Client: The target is a dATP/dGTP diphosphohydrolase N-terminal domain-containing protein from a marine sediment metagenome.

Target sequence: MKPSKVLTKAAKLLTQKTWCTGCAAARADGYGVDPNDRWAAHWCLLGACCKILDLERPYQLPKDLLSYIIEGICDVEPNIMGWDLGTNPSPSDYTKVIGSWNDYQVSYKDIRGALLAAVQHAERDESHE

Starting minibinder: MDRFLRMFQRLLERLKEAGNDKEKQDELWKAVEAVAPKIDESELTKEEIEKEIKKTREEVKKQ

The two are predicted to dock like this:
Amino acid sequence: MKPSKVLTKAAKLLTQKTWCTGCAAARADGYGVDPNDRWAAHWCLLGACCKILDLERPYQLPKDLLSYIIEGICDVEPNIMGWDLGTNPSPSDYTKVIGSWNDYQVSYKDIRGALLAAVQHAERDESHE
Amino acid sequence: MDRFLRMFQRLLERLKEAGNDKEKQDELWKAVEAVAPKIDESELTKEEIEKEIKKTREEVKKQ
Repeated sequence: MKPSKVLTKAAKLLTQKTWCTGCAAARADGYGVDPNDRWAAHWCLLGACCKILDLERPYQLPKDLLSYIIEGICDVEPNIMGWDLGTNPSPSDYTKVIGSWNDYQVSYKDIRGALLAAVQHAERDESHE
Repeated sequence: MDRFLRMFQRLLERLKEAGNDKEKQDELWKAVEAVAPKIDESELTKEEIEKEIKKTREEVKKQ
């Protein structure tokens, strides 16, 4: 599945009501579960991508997908570049920064903005490949 | 193109478009400083990075 399609589906899955902080995914009662769990009802940004890709853990996400997400976050909040990403980040480095950024948001607004910007970055690259 | 180089270039463009919004300018300059060390040196050298930053500061100053 192309990165732009994953990000588009994640942006459709996440709403103000389905978005959460503090875990990758949770049941309706708030109990933390794997993103691909059949009872998952809420997801963070990374958990939504995991749900779309049928993955259990954020560090399993492809590095190119994670990099598009960072680009999208930078568009809505450039200060993310000052977070502890490092110079040659691993998937784990990306997921720690993105997960922390997700959990600092007070609302879904910038999560959606970052996802939509990430879609545009991925689509631009895919149109040239 | 390296994704950090692309982010660097976009941040510099946004600085030229920020007008006199000093809070936005300060945020963008901090992001430029943070992303610059991440750029693959085979794509853009430290000297070229410094030159682009200096050129952008002069352009922003003149607006």

All structures and changes in binding discussed here are computed predictions rather than measurements.

What does Val32→Ala/Val35→Ala do to the binder in the first round?

Consultant: It is predicted to be very harmful. Both positions lie in the binder's second helix, where Val35 rests against the target's Met81 and Val32 has no lasting target contact. With both shortened, the binder cannot be placed reliably on the target. Lost hydrophobic packing is a plausible cause, though this round cannot separate the changes. The starting design remains our reference, the best so far, on which each round builds.

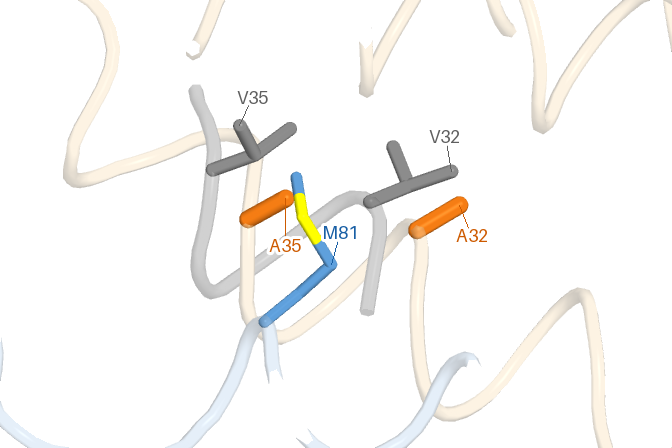
Binder changes Val32→Ala/Val35→Ala and target Met81, with old side chains in gray, new ones in orange and the target in blue. These views use one predicted model apiece and draw its polar contacts as dashes; the text counts only contacts that most of the models share.

Client: What about Glu27→His, in the same helix?

Consultant: That is expected to reduce affinity sharply. Glu27 lies against the target's Pro78 and Asn79 and hydrogen-bonds to the latter. Histidine keeps the bond but loses the packing, and the binder's Arg3 loses its bond to the backbone of target Asp64. Keeping a hydrogen bond is apparently not enough here.

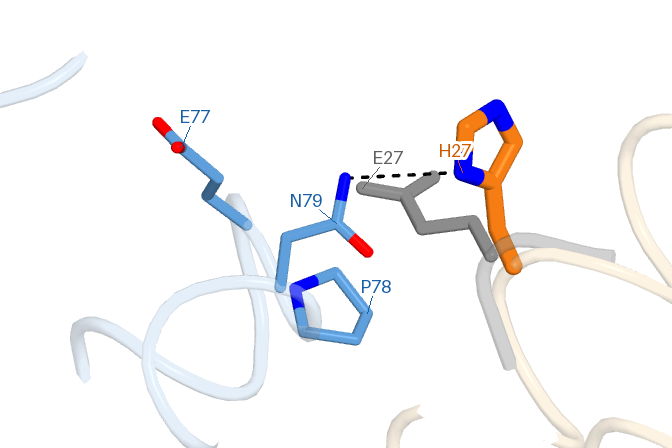
Glu27→His beside the target's Glu77, Pro78 and Asn79.

Client: And Arg14→Gln, in the first helix?

Consultant: It is expected to hurt badly. Arg14 hydrogen-bonds to the target backbone at Cys74 and Asp75, while glutamine only grazes that area. The binder's Glu27 also slips off target Pro78. Arginine's reach and its hydrogen-donating tip probably suit these backbone oxygens.

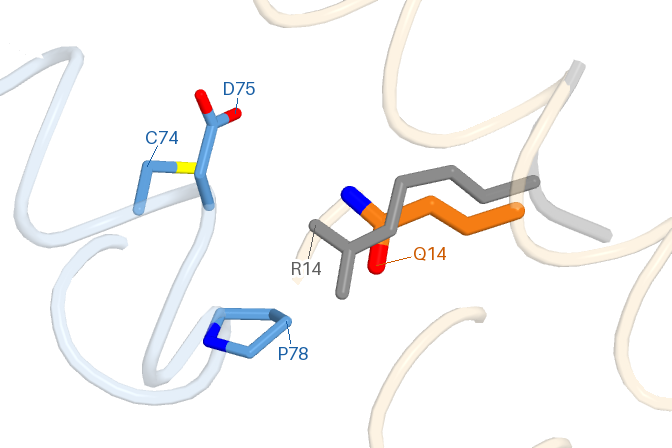
Arg14→Gln with the target's Cys74, Asp75 and Pro78.

Client: How does Ala34→Asn/Lys38→Arg fare?

Consultant: The pair is predicted to be harmless but brings no gain, so it is not kept. In the second helix, Asn34 retains alanine's contact with target Met81 and adds Gly82. Lys38 lay against the target's Leu85, Gly86 and Thr87; arginine stays on that loop and adds hydrogen bonds to the backbone of Met81, Trp83 and Gly86. The contacts do not explain why these additions bring no benefit.

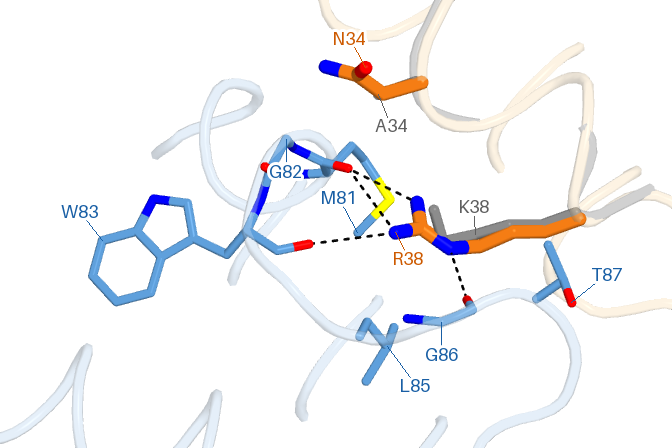
Ala34→Asn/Lys38→Arg with the target's Met81, Gly82, Trp83, Leu85, Gly86 and Thr87.

Client: What comes of Met1→Pro/Arg3→Tyr/Lys61→Ala?

Consultant: This set is predicted to be helpful and becomes the reference. In the first helix, Arg3 had hydrogen bonds to the target's Asp64, Ser67 and Tyr68 and a salt bridge to Asp125. Tyrosine trades these for packing against Asp64, Ser67 and Tyr68. At the binder's tip, Pro1 brushes target Asp125 where methionine had no steady contact, while position 61, in the third helix, stays out of the interface. Binder Phe4 also gains contact with target Met81. The aromatic ring may suit its patch, but no single change can take the credit.

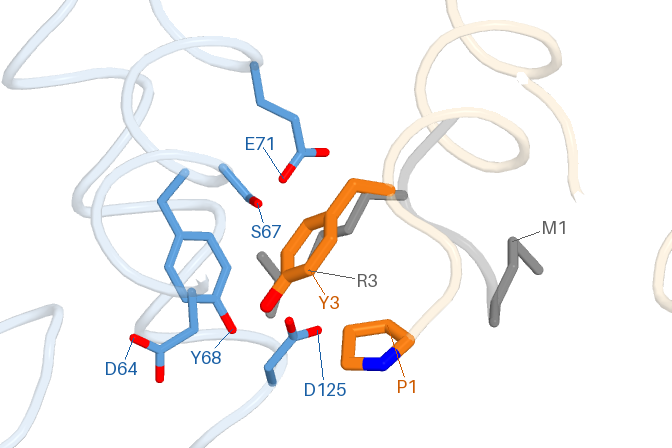
Met1→Pro/Arg3→Tyr with the target's Asp64, Ser67, Tyr68, Glu71 and Asp125.

Client: What if Lys38→Arg is now made alone?

Consultant: It is expected to enhance affinity, and it joins the reference. Lysine simply leaned on the target's Leu85 and Gly86. Arginine lies along Leu85 and Thr87 and hydrogen-bonds to the backbone of Met81, Trp83 and Gly86, although binder Phe4 loses touch with target Met81. Its broad guanidinium group can probably bridge backbone oxygens that lysine cannot. Earlier, either Asn34 or the different background may have masked this benefit.

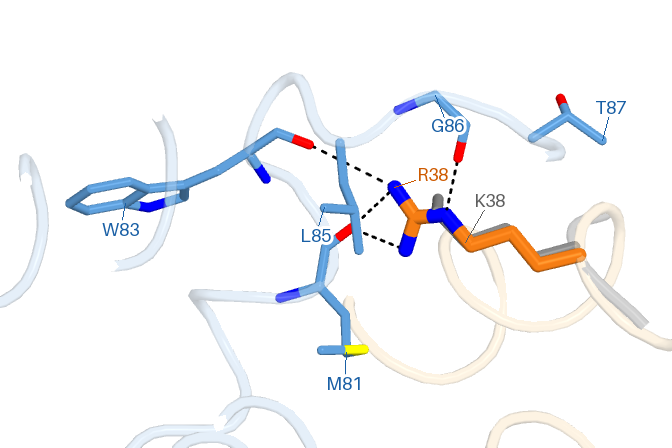
Lys38→Arg among the target's Met81, Trp83, Leu85, Gly86 and Thr87.

Client: Next is Arg6→Gln/Arg38→Trp. What happens?

Consultant: A large drop in affinity is expected, and no dependable bound structure emerges. Arg6, in the first helix, formed salt bridges with the target's Glu71 and Asp125, which neutral glutamine cannot do. Tryptophan is also unlikely to reproduce Arg38's bonds to the target backbone. Either loss could be responsible.

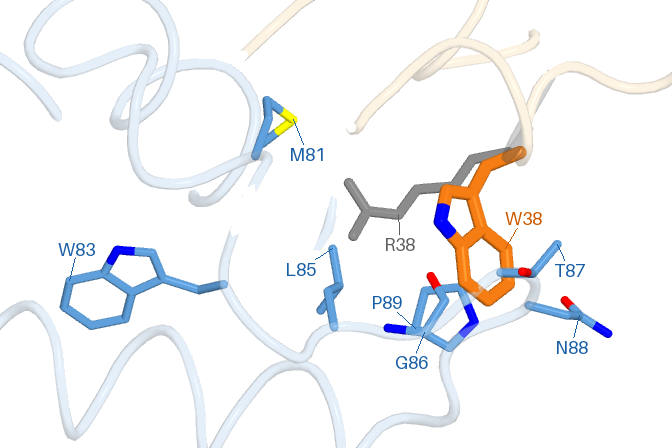
Arg38→Trp, overlaid on the earlier pose, with target residues including Met81, Trp83, Gly86 and Thr87.

Client: How about Leu11→Ile?

Consultant: This change is predicted to be very harmful. Leu11, in the first helix, nestles against the target's Cys74 and Pro78, and with isoleucine the binder's placement becomes uncertain. The two residues are the same size, which points to shape: isoleucine branches closer to the backbone and may fit this spot, or the helix, less well.

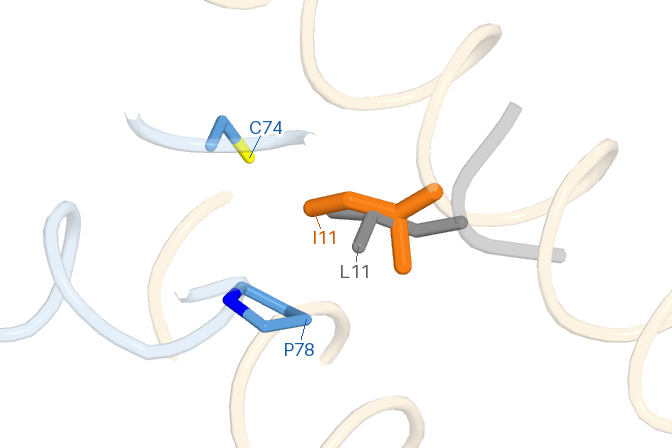
Leu11→Ile next to the target's Cys74 and Pro78.

Client: And Arg14→Tyr/Val35→Leu?

Consultant: Together they are expected to hurt greatly. The modelled complex is too uncertain to show new contacts. Tyrosine probably cannot replace Arg14's bonds to the backbone of target Cys74 and Asp75, and leucine may crowd target Met81 where valine fitted. Their separate effects are unknown.

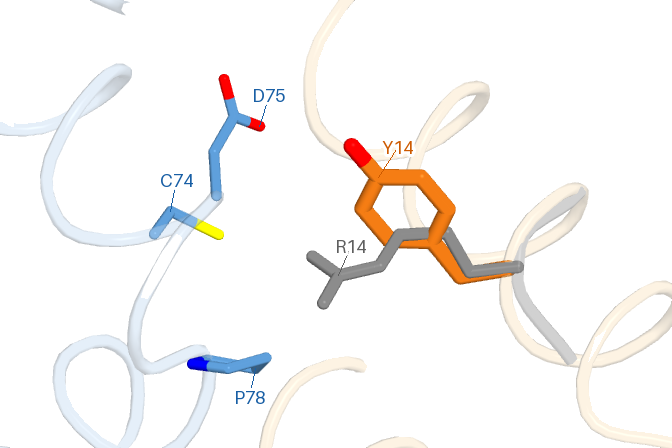
Arg14→Tyr, superimposed on the earlier pose, with the target's Cys74, Asp75 and Pro78.

Client: What is the prediction for Tyr3→Arg/Asp26→Glu/Arg38→Leu?

Consultant: It is expected to reduce affinity substantially. Arg3 keeps tyrosine's contact with the target's Ser67 and Tyr68 and adds hydrogen bonds to them. Position 26, in the second helix, has no steady target contact either way. Leu38 gives up arginine's backbone bonds and touches only target Thr87, while binder Arg6 now sits near the like-charged target Arg124. The lost bonds are a likely contributor, though this round does not isolate them.

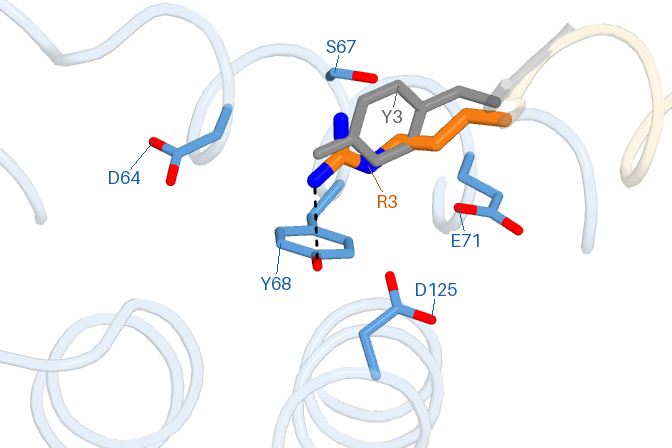
Tyr3→Arg with the target's Asp64, Ser67, Tyr68, Glu71 and Asp125.

Client: Where does Pro1→Met/Ala34→Lys/Arg38→Leu lead?

Consultant: The combination is predicted to be severely harmful, leaving no convincing binding position. Pro1 only skimmed target Asp125, so the other changes are likelier causes. Leucine's side chain cannot hydrogen-bond as Arg38 did, and lysine puts a long, charged chain where little Ala34 met the target's hydrophobic Met81.

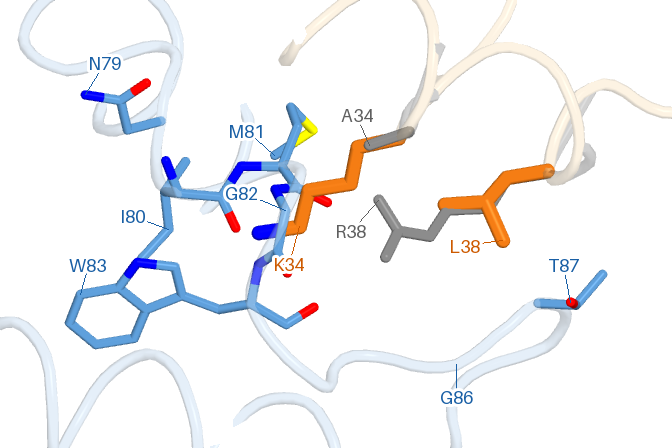
Ala34→Lys/Arg38→Leu, overlaid on the earlier pose, with target residues including Met81, Gly82, Trp83 and Thr87.

Client: What about Phe4→Leu/Arg6→Gln?

Consultant: Expect it to hurt a great deal. From the first helix, Phe4 contacts the target's Leu85, Pro89 and Tyr94, while Arg6 pairs with its Glu71 and Asp125. The variant has no trustworthy placement, perhaps because it shrinks a hydrophobic contact and removes a charge at once.

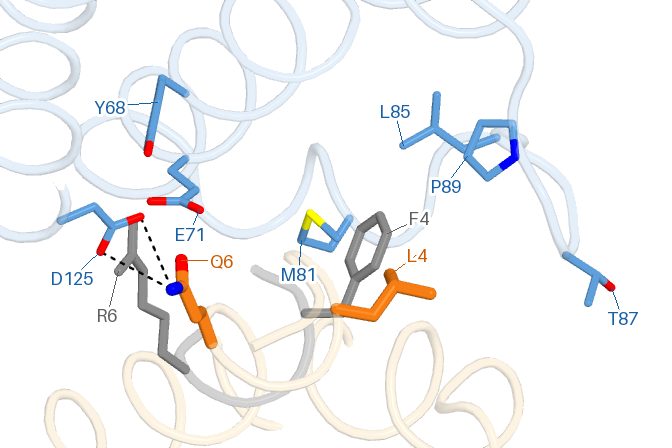
Phe4→Leu/Arg6→Gln with target residues including Glu71, Leu85, Pro89 and Asp125.

Client: And Val35→Ala by itself?

Consultant: Even alone, it is predicted to be very harmful. Alanine still touches target Met81, but the interface rearranges. Binder Tyr3 leaves the target's Ser67 and Tyr68 for Leu85, Gly86 and Pro89, and binder Phe4 comes away from target Leu85. Valine's bulk seems to help seat the whole binder, which could also account for the first round.

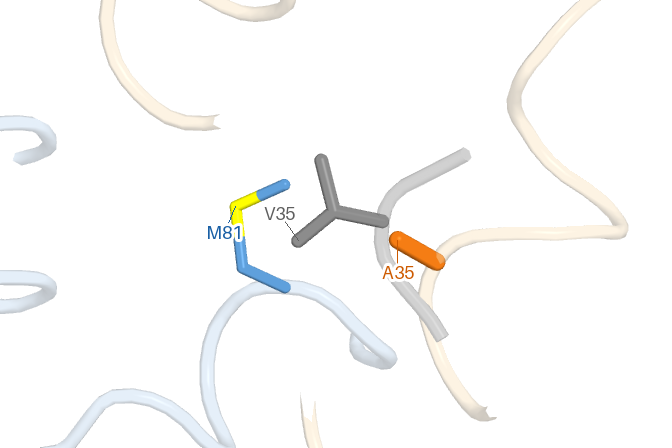
Val35→Ala beside target Met81, with the old binder superimposed on the new pose.

Client: How does Arg6→Asn/Leu11→Arg turn out?

Consultant: It is expected to reduce affinity steeply, with no reliable bound arrangement. Asparagine cannot keep Arg6's salt bridges to the target's Glu71 and Asp125. Arginine at position 11 brings a charge to where leucine met the target's nonpolar Cys74 and Pro78. Both changes are plausibly costly.

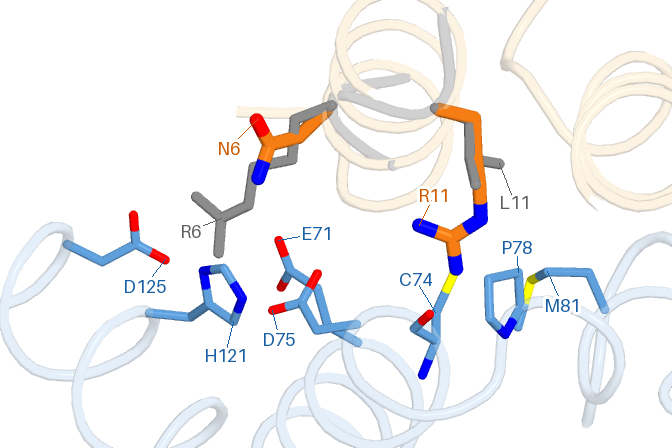
Arg6→Asn/Leu11→Arg, placed on the earlier pose, with target residues including Glu71, Cys74, Pro78 and Asp125.

Client: What does Gln9→Arg/Glu43→Ser do?

Consultant: This pair is expected to help, and both changes enter the reference. Neither position 9, in the first helix, nor position 43, in a loop, holds a steady target contact before or after, so contacts do not explain the gain. Both changes shift the binder's charge in the positive direction, which might suit a site with several acidic residues, but that is conjecture.

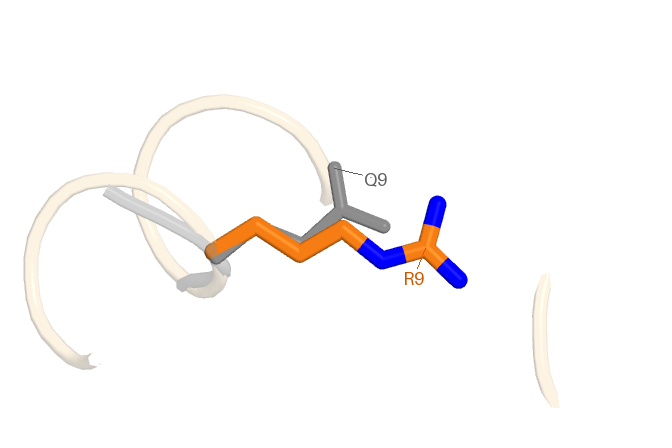
Gln9→Arg on the binder, with no target residue near enough to draw.

Client: What about Arg38→Leu on its own?

Consultant: It is predicted to be harmful, though less dramatically than the combinations that included it. Leucine keeps contact with target Thr87 but loses the packing against Leu85 and Gly86 and the backbone bonds to Met81 and Gly86. Binder Phe4 regains target Met81 without making up the difference. This supports the idea that arginine's reach and hydrogen bonding matter here.

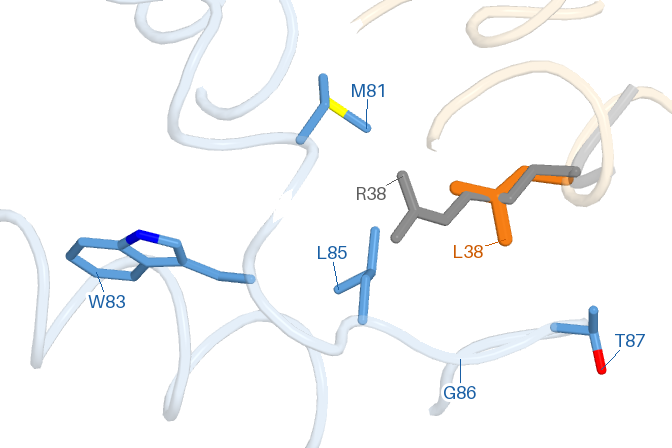
Arg38→Leu with the target's Met81, Trp83, Leu85, Gly86 and Thr87.

Client: And Arg6→Ala/Met7→Leu/Glu27→Asp?

Consultant: These are expected to hurt severely, and the binder's position becomes unclear. Alanine removes Arg6's salt bridges. Met7, in the first helix, sat among the target's Ile70, Glu71, Cys74 and Met81, where branched leucine may fit poorly. Aspartate may be too short to reach the target's Pro78 and Asn79 as Glu27 did. The blame cannot be divided among them.

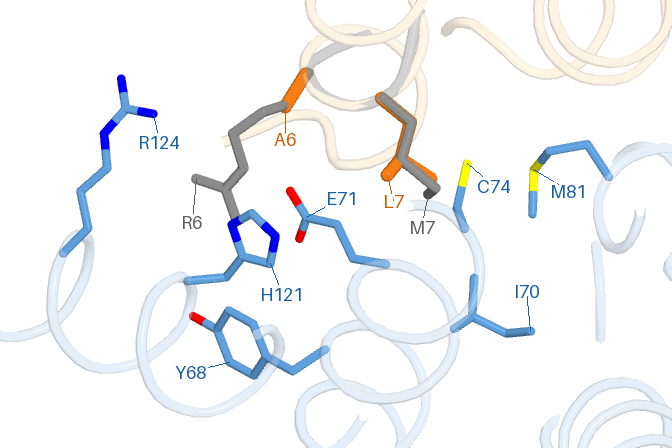
Arg6→Ala/Met7→Leu, overlaid on the earlier pose, with target residues including Ile70, Glu71, Cys74 and Met81.

Client: How does Tyr3→Gln/Arg14→Met compare?

Consultant: Affinity is expected to be greatly reduced. Gln3 preserves the packing against the target's Ser67 and Tyr68 and adds hydrogen bonds to Ser67 and Glu71. Met14 touches target Asp75 but lacks arginine's backbone bonds. The binder's Glu27 and Ala31 also lose contact with the target's Pro78 and Met81, respectively. Given the earlier Arg14→Gln result, position 14 is the stronger suspect.

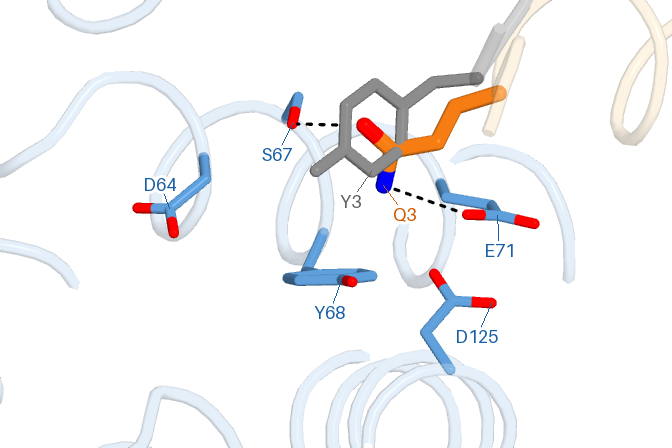
Tyr3→Gln with the target's Asp64, Ser67, Tyr68, Glu71 and Asp125.

Client: What happens with Tyr3→Pro/Arg6→Tyr/Arg14→His?

Consultant: The set is predicted to be highly harmful and yields no credible bound structure. Proline removes the ring that lay against the target's Ser67 and Tyr68, tyrosine cannot form Arg6's salt bridges, and histidine is probably too short for Arg14's backbone bonds. Any of these could contribute, and the reference stands.

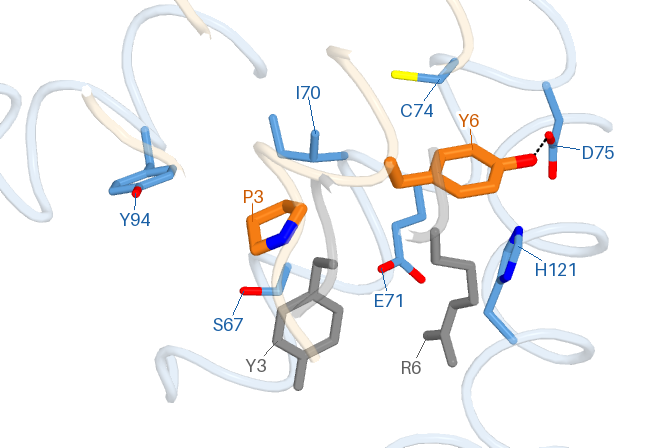
Tyr3→Pro/Arg6→Tyr, superimposed on the earlier pose, with target residues including Ser67, Glu71 and His121.

Client: Which design is best overall?

Consultant: The one carrying Met1→Pro/Arg3→Tyr/Gln9→Arg/Lys38→Arg/Glu43→Ser/Lys61→Ala. It is predicted to bind far better than the starting design, and its interface is modelled with confidence.

Final sequence: PDYFLRMFRRLLERLKEAGNDKEKQDELWKAVEAVAPRIDESSLTKEEIEKEIKKTREEVAKQ

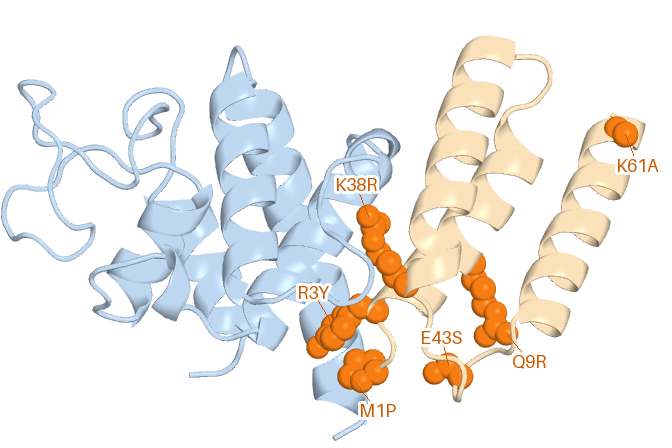
The whole final complex, with the target in pale blue, the binder in pale orange and side chains that differ from the start as orange spheres.

Client: So what does this target want from a binder?

Consultant: The predictions favor a closely fitted hydrophobic center. The binder's Met7, Leu11, Leu28, Ala31, Ala34 and Val35 cover the target surface around Cys74, Pro78 and Met81. Size and shape both appear to count, with leucine preferred over isoleucine at 11 and valine over alanine at 35.

Around that center, they favor long polar side chains: Arg14 for the target backbone at Cys74 and Asp75, Arg38 for its backbone at Met81 and Gly86, and Glu27 for its Pro78 and Asn79. Single changes support each of these. The best design also sets aromatic Tyr3 against the target's Ser67 and Tyr68, Phe4 against its Leu85, Pro89 and Tyr94, and positive Arg6 against its Glu71 and Asp125. Those preferences, like that for Met7, are less certain because the positions only changed in combinations.

The predictions argue against replacing the arginines that reach the target backbone, trimming or reshaping the hydrophobic center, and assuming that added hydrogen bonds in one place will repay contacts lost in another.